# Mutating a minibinder against a DUF4279 protein

The target is a DUF4279 domain-containing protein from Gammaproteobacteria.

Target sequence: MQNYTFKILIRIWHPTIDPKIISDSLNIEPNRTCTSGEQRSTPKGTLLDGVYSETYWYTDPYNRGECASTDYLVEDLIEETVSLLEPHISFMHKLIDDGGRIHLQVSTYGDRNYAIELSPSMLQRLSSLKISYLQDVY

Starting binder: RHILRDPASPDGQFEIDLASAEGRQVVREAAEDSGDPAEVLEAREQIVATDDEEENADARDFLFRRLREYLIPL

This is the structural model for those sequences.
Amino acid sequence: MQNYTFKILIRIWHPTIDPKIISDSLNIEPNRTCTSGEQRSTPKGTLLDGVYSETYWYTDPYNRGECASTDYLVEDLIEETVSLLEPHISFMHKLIDDGGRIHLQVSTYGDRNYAIELSPSMLQRLSSLKISYLQDVY
Amino acid sequence: RHILRDPASPDGQFEIDLASAEGRQVVREAAEDSGDPAEVLEAREQIVATDDEEENADARDFLFRRLREYLIPL
């Protein structure tokens, strides 16, 4: 199996929620958010056309950034992230019931010939949390 | 014409035309915020100069990586 670099994000979309409610309910600080109905702008305040059509919230929950496969097994960090979210399963379901989306996004960067395993148990846990697994390949 | 799109937002809520005035401004801001400002600007210039997604694949991937964490869905 070849070495690769990866990054794990939790990404949430919701039609209307105040993103502070997500932060408080999960007890996780986001990297960036936007709020449904607010003026679109860049982080530096440059105004863009229109308003955000939905709330967005994302985090790199442990601030690890890009990880080398020689330093971490991606499956271990997926496990860690899912374990962080499982205490909040009722809130996760509420987000989905309101029309939101939740992704566990795994981005991979590097050469071919690597593999990521999601065990049957991990697939069941993601399903129970209403989380979509997104494989983002570079 | 020179569109970057977030696969998680297929309805175009995160979509940027790199050749537009908006695209130029957003890339300029992201370059200023990055550790590799010249490389970010060069990636955009390459993509805009050559309308060939296969030739630009590396530049598009690099630029998308830099923009993803800077941008909030457009």

All structures and binding changes described here are computed predictions, not measurements.

## Step 1

Problem: What does V26Y+L74D do to the starting binder?

Solution: It is predicted to be deleterious. Binder V26, in helix 1, and L74, at the C-terminus, both graze target L48. With a bulky ring and a charge in their places, the binder cannot be placed reliably, so contacts offer no explanation. The start remains the parent sequence.

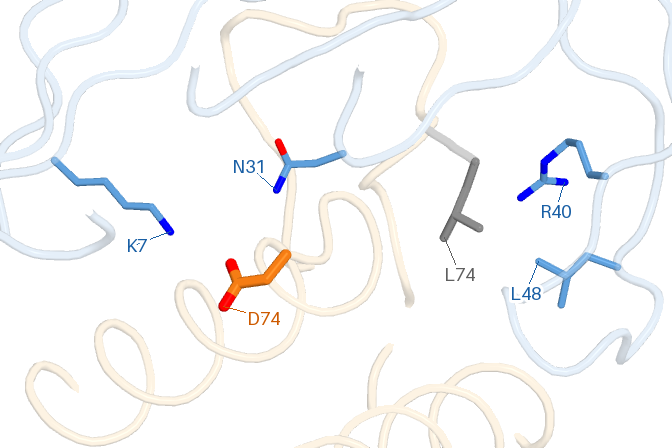
L74D overlaid on the earlier pose, with the old side chain gray, the new one orange, and target K7, N31, R40 and L48 blue. Here and below, any dashes link polar atoms that lie close in one sampled model; the text counts only contacts that most of the models share.

## Step 2

Problem: How does F14H+F64R+I72F compare with the parent sequence?

Solution: It is expected to help. In binder helix 3, R64 keeps the packing F64 had against target Y138, adding a salt bridge to target D136 and a hydrogen bond to the V137 backbone. Binder position 72 moves from target R32, T33, C34 and Y52 to R11, while loop residue H14 brushes target W13 and E54. The new charge pair is a plausible contributor, though no mutation is tested alone. All three are carried forward.

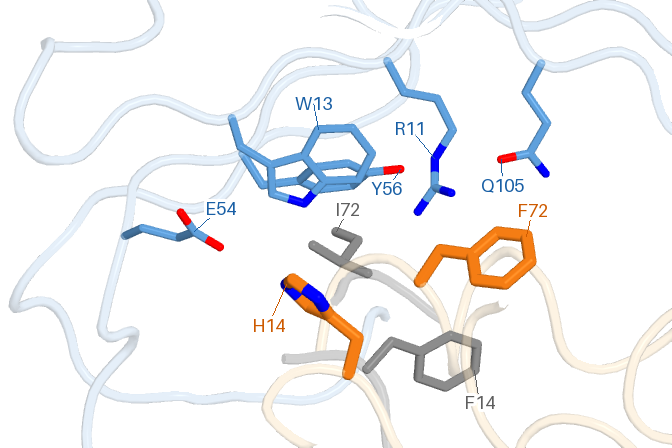
I72F and F14H, with the old binder overlaid on the new pose, near target R11, W13, E54 and Y56.

## Step 3

Problem: What follows from D11E+P73L?

Solution: The pair is predicted to be neutral and is not kept. Binder loop position 11 has no lasting contact with either acid. In helix 3, P73 rests on target R32 and Y56; leucine keeps R32, reaches C34 and P43, and forms a backbone hydrogen bond with Y52. The exchange appears to be an even trade.

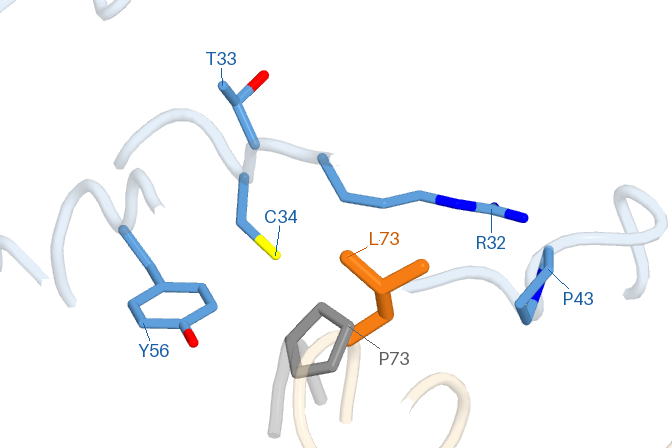
P73L beside target R32, C34, P43 and Y56.

## Step 4

Problem: What is the effect of E32L?

Solution: Essentially no change is predicted, and the parent sequence stays. Binder E32, in helix 1, forms a salt bridge with target K44, whereas leucine finds no steady partner. That bridge seems dispensable, as exposed charge pairs often are.

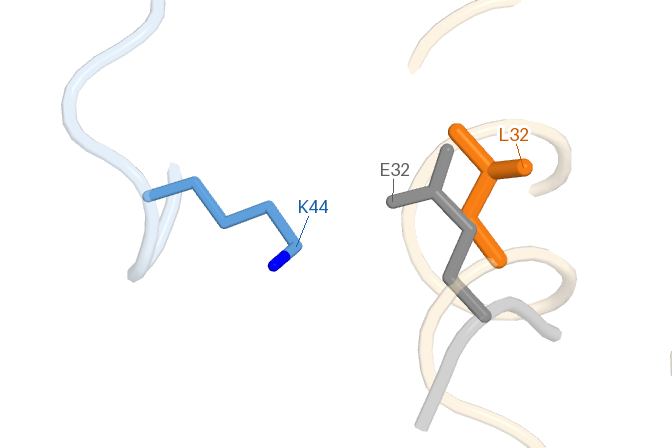
E32L beside target K44.

## Step 5

Problem: How does R65M+P73A fare?

Solution: It is predicted to be beneficial. In binder helix 3, M65 gives up arginine's salt bridge to target E66 but still lies against Y109 and Y138, rings that suit a flexible nonpolar chain. Binder A73 keeps proline's contact with target R32, adds a backbone hydrogen bond to it, and exchanges Y56 for P43. Removing proline may free the backbone, but either mutation could be responsible. Both join the parent sequence.

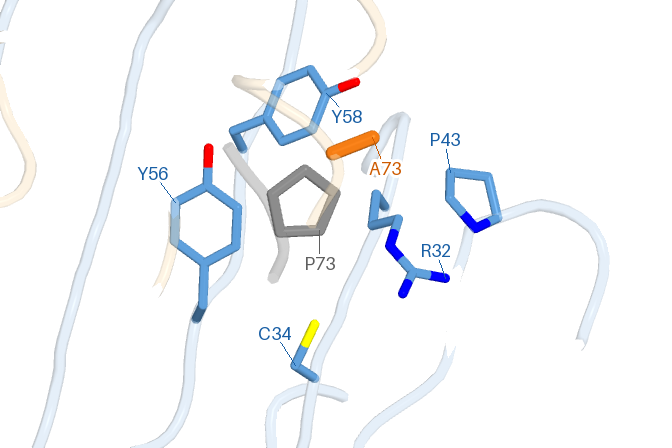
P73A among target R32, C34, P43, Y56 and Y58.

## Step 6

Problem: What happens with E22A+F72Y?

Solution: It is expected to hurt badly and is dropped. Binder E22, in helix 1, lies against target L48 and hydrogen-bonds to the D49 backbone; alanine only skims that loop. Binder Y72 keeps a backbone hydrogen bond with target Y56 but leaves L9 for Y58. The whole pose shifts, making blame hard to divide.

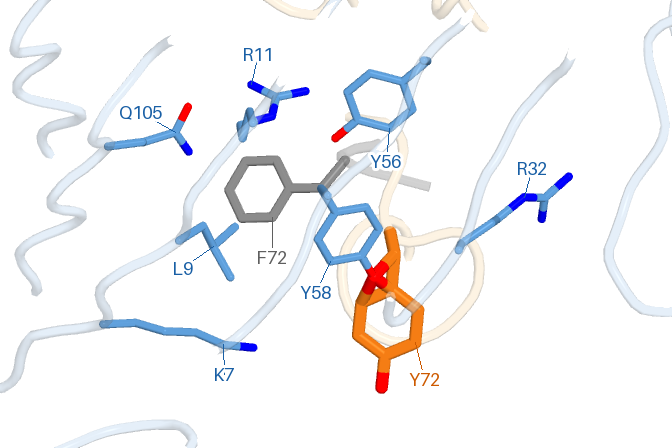
F72Y near target L9, Y56 and Y58.

## Step 7

Problem: What does E29D do?

Solution: This mutation is predicted to be strongly deleterious, so E29 stays. From binder helix 1, glutamate hydrogen-bonds to target T42 and T46 and nestles against T42 and K44. Aspartate keeps those contacts but lacks the backbone hydrogen bond with K44. Since the charge is unchanged, this target loop probably needs glutamate's reach.

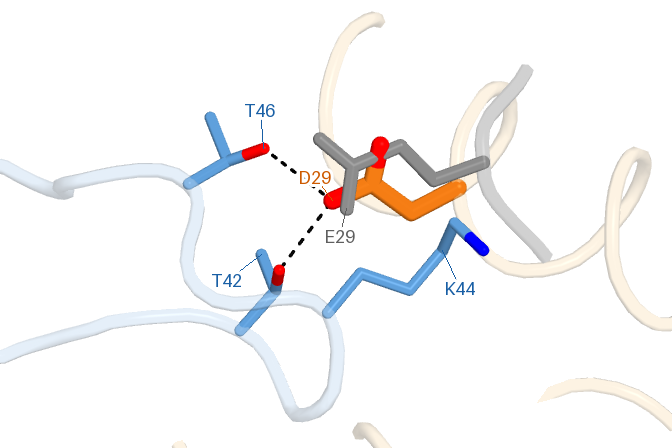
E29D beside target T42, K44 and T46.

## Step 8

Problem: How does S9A compare with the parent sequence?

Solution: It is expected to help. Binder loop residue S9 has no steady contact, while alanine settles against target W13. Neighboring binder A8 gains a backbone hydrogen bond with target H103 and packing against L134. A methyl group likely suits the indole ring better than a hydroxyl and helps seat the loop. S9A is carried forward.

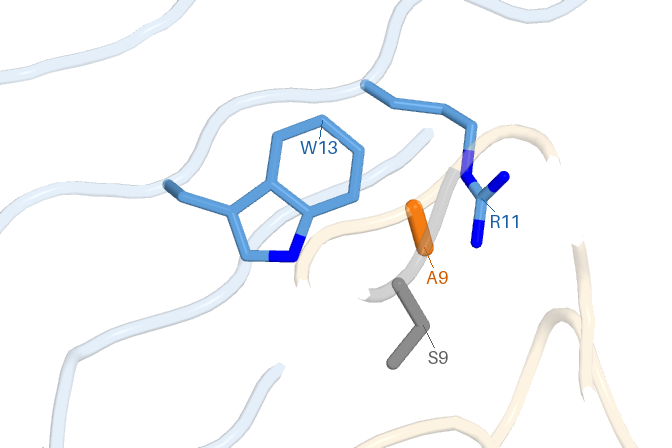
S9A beside target R11 and W13.

## Step 9

Problem: What is the effect of A9L+E29Q?

Solution: A strongly deleterious effect is predicted, and neither mutation is kept. Binder L9 still meets target W13, and Q29 reproduces glutamate's contacts, but binder A8 loses target H103 and L134. Leucine may displace the loop, or the missing charge may matter near target K44.

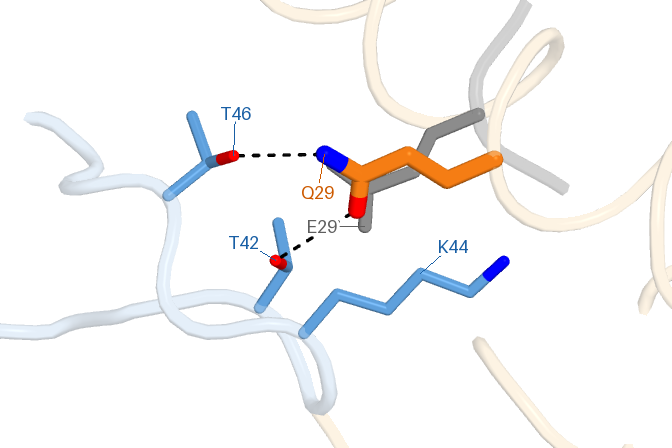
E29Q beside target T42, K44 and T46.

## Step 10

Problem: What follows from H14M+R64T?

Solution: The pair is expected to hurt severely and is discarded. In the parent sequence, H14 hydrogen-bonds to target W13 and lies against W13 and Y56, while binder R64 pairs with target D136. Methionine lacks the polar ring, and threonine lacks the charge and reach. Either loss could matter, but no dependable pose is available to check.

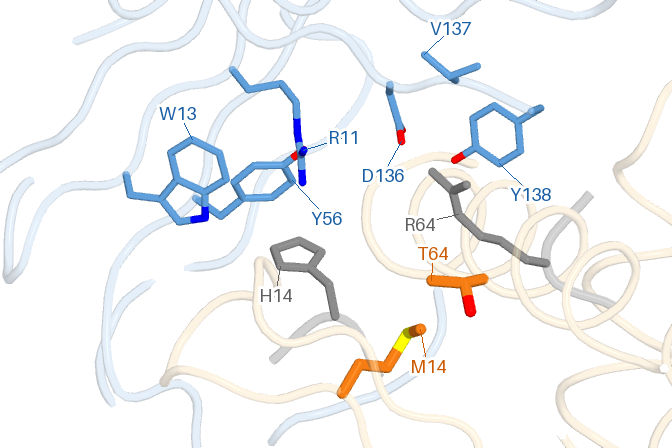
H14M and R64T with target W13, Y56, D136, V137 and Y138.

## Step 11

Problem: How does A8V+E22S+E69D fare?

Solution: It is predicted to be highly deleterious and is not retained. Binder V8 adds packing on target W13, and its backbone hydrogen bond moves from H103 to R101. Binder S22 loses glutamate's hydrogen bond to target D49, and D69, in helix 3, loses the salt bridge to target K7. The pose also shifts, so several causes may combine.

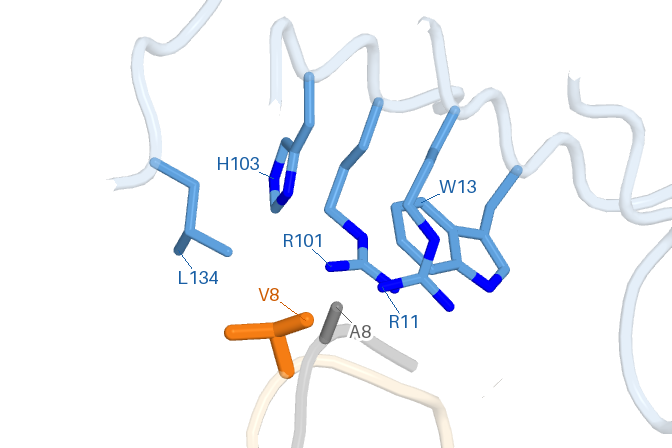
A8V, with the old binder overlaid on the new pose, near target W13, R101, H103 and L134.

## Step 12

Problem: What happens with Q25K+A73N?

Solution: It is expected to hurt greatly, leaving the parent sequence unchanged. Binder position 25, in helix 1, only brushes the target either way. Binder N73 trades alanine's backbone hydrogen bond with target R32 and packing on P43 for a hydrogen bond to Y58 and packing on R32 and Y58. These contacts do not clearly explain so large a loss.

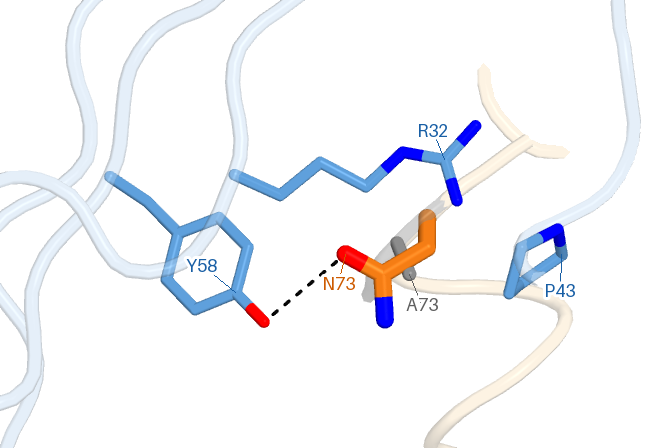
A73N beside target R32, P43 and Y58.

## Step 13

Problem: What does E29R+E69S do?

Solution: The prediction is strongly deleterious, and the pair is dropped. No reliable pose emerges. Plausibly, binder R29 brings an unwelcome positive charge toward target K44, while binder S69 cannot replace the salt bridge with target K7.

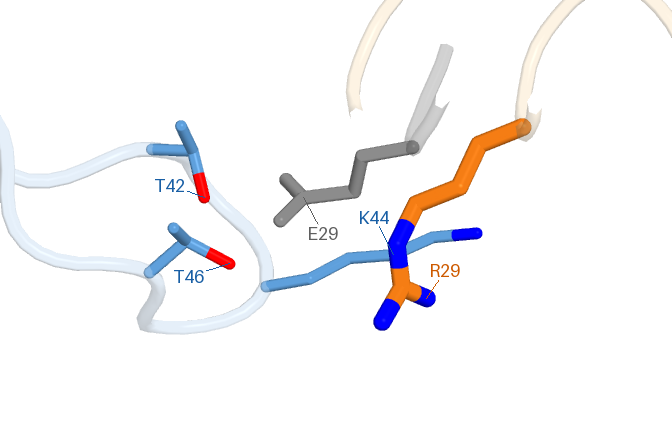
E29R beside target T42, K44 and T46.

## Step 14

Problem: How does A9Q+Q13S compare with the parent sequence?

Solution: It is expected to hurt substantially and is set aside. Binder Q9 stays on target W13 and adds a hydrogen bond to R101, but binder A8 loses target H103 and L134, as in the A9L variant. This suggests that larger residues at position 9 unseat their neighbor. Shortening binder loop residue Q13 also removes its packing on target Y52.

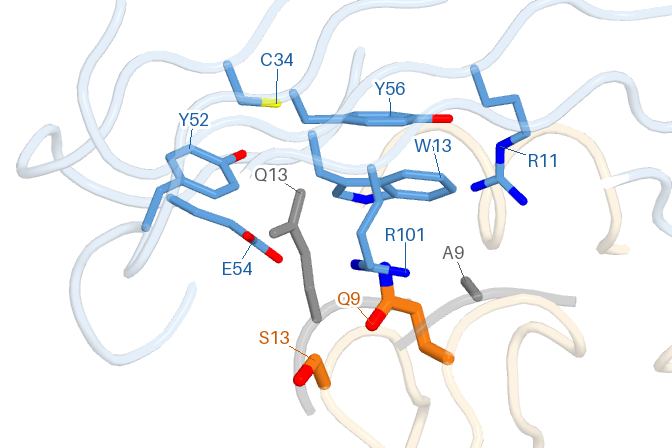
A9Q and Q13S near target W13, Y52 and R101.

## Step 15

Problem: What is the effect of D6R+E29L?

Solution: It is predicted to be severely deleterious and is not kept. The binder's placement becomes uncertain. Its loop residue D6 had paired with target R11, which arginine would likely repel, and a leucine side chain at 29 cannot hydrogen-bond to target T42 or T46.

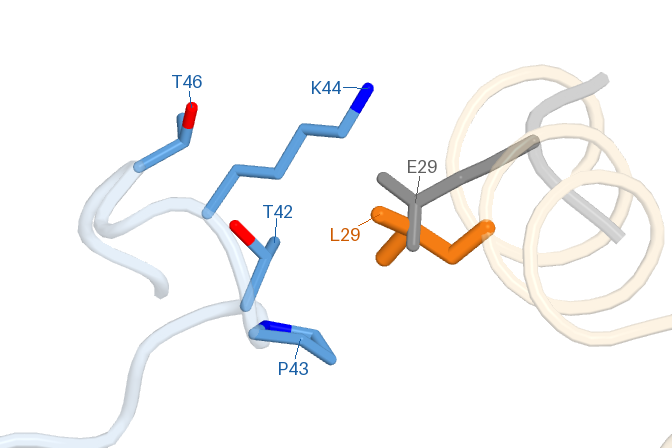
E29L beside target T42, P43, K44 and T46.

## Step 16

Problem: What follows from R64E+F72Y?

Solution: This combination is expected to hurt badly and is discarded. Without a trustworthy pose, one can only infer that binder E64 repels target D136, arginine's former partner. Binder Y72 also adds a hydroxyl to a ring that had rested on nonpolar target L9.

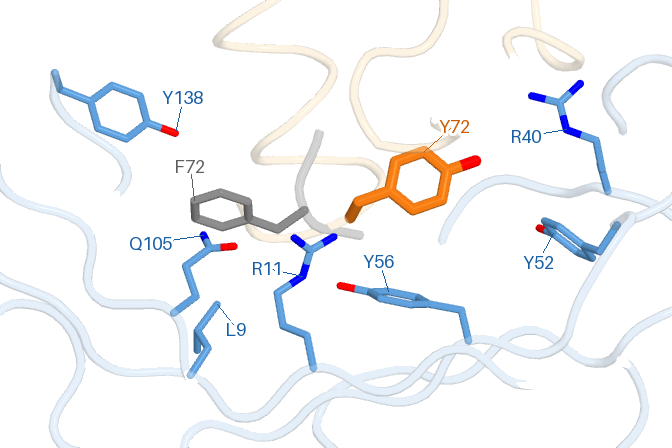
F72Y near target L9, R11, Y56 and Q105.

## Step 17

Problem: How does E29H+L74Y fare?

Solution: A large deleterious effect is predicted, so the parent sequence stands. The complex cannot be modelled with confidence. Histidine may fit the target's T42–T46 loop poorly compared with glutamate, though enlarging the binder's lightly touching L74 could also contribute.

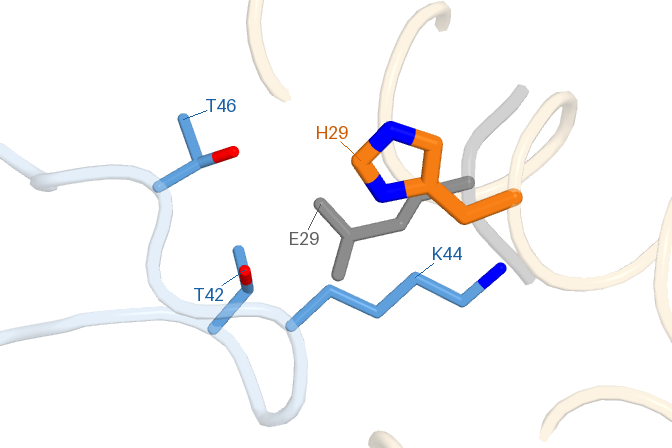
E29H beside target T42, K44 and T46.

## Step 18

Problem: What happens with F72K+A73L?

Solution: It is expected to hurt greatly and is dropped. Both binder positions keep their contacts, and L73 adds packing on target R32 and Y58. Farther away, binder A8 loses its hydrogen bond with target H103, and binder A9 leaves target W13. Leucine at 73 was tolerated in step 3, in a different background, so a charge beside target L9 is a reasonable but unproven suspect.

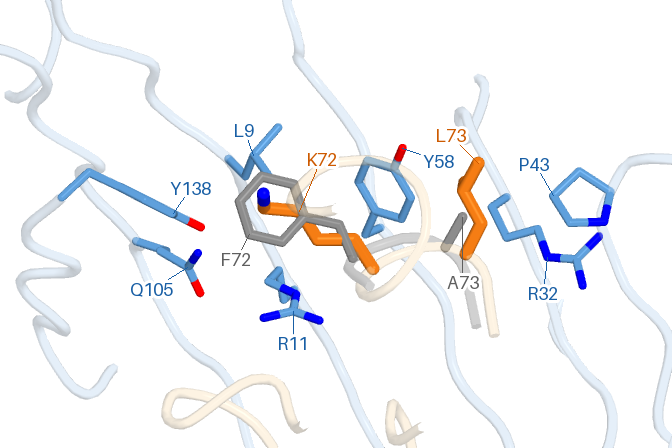
F72K and A73L near target L9, R32, P43 and Y58.

## What the predictions favor

The best design comes from step 8 and carries S9A+F14H+F64R+R65M+I72F+P73A. It is predicted to bind far better than the start.

Final sequence: RHILRDPAAPDGQHEIDLASAEGRQVVREAAEDSGDPAEVLEAREQIVATDDEEENADARDFLRMRLREYLFAL

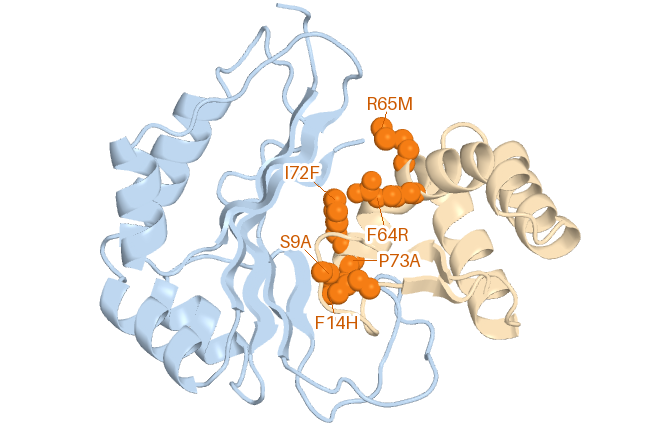
The final complex, with the target pale blue, the binder pale orange, and side chains that differ from the start as orange spheres.

In binder helix 1, the predictions favor glutamate at 29 to engage target T42, K44 and T46. Even aspartate alone is strongly disfavored, whereas the E32 salt bridge appears optional. In the binder's early loop, they favor a small nonpolar residue at 9 against target W13.

The remaining preferences rest on combined mutations. In binder helix 3, they point to arginine at 64 for target D136, methionine at 65 for target Y109 and Y138, glutamate at 69 for target K7, phenylalanine at 72 for target L9, and alanine at 73 for target R32 and P43. They also support keeping binder D6, A8, Q13, H14 and E22.

The predictions argue against shortening or reversing the binder's anchoring charges, enlarging position 9, or adding polarity at 72. Extra local contacts are no guarantee of a predicted gain, especially when the binder loses others nearby.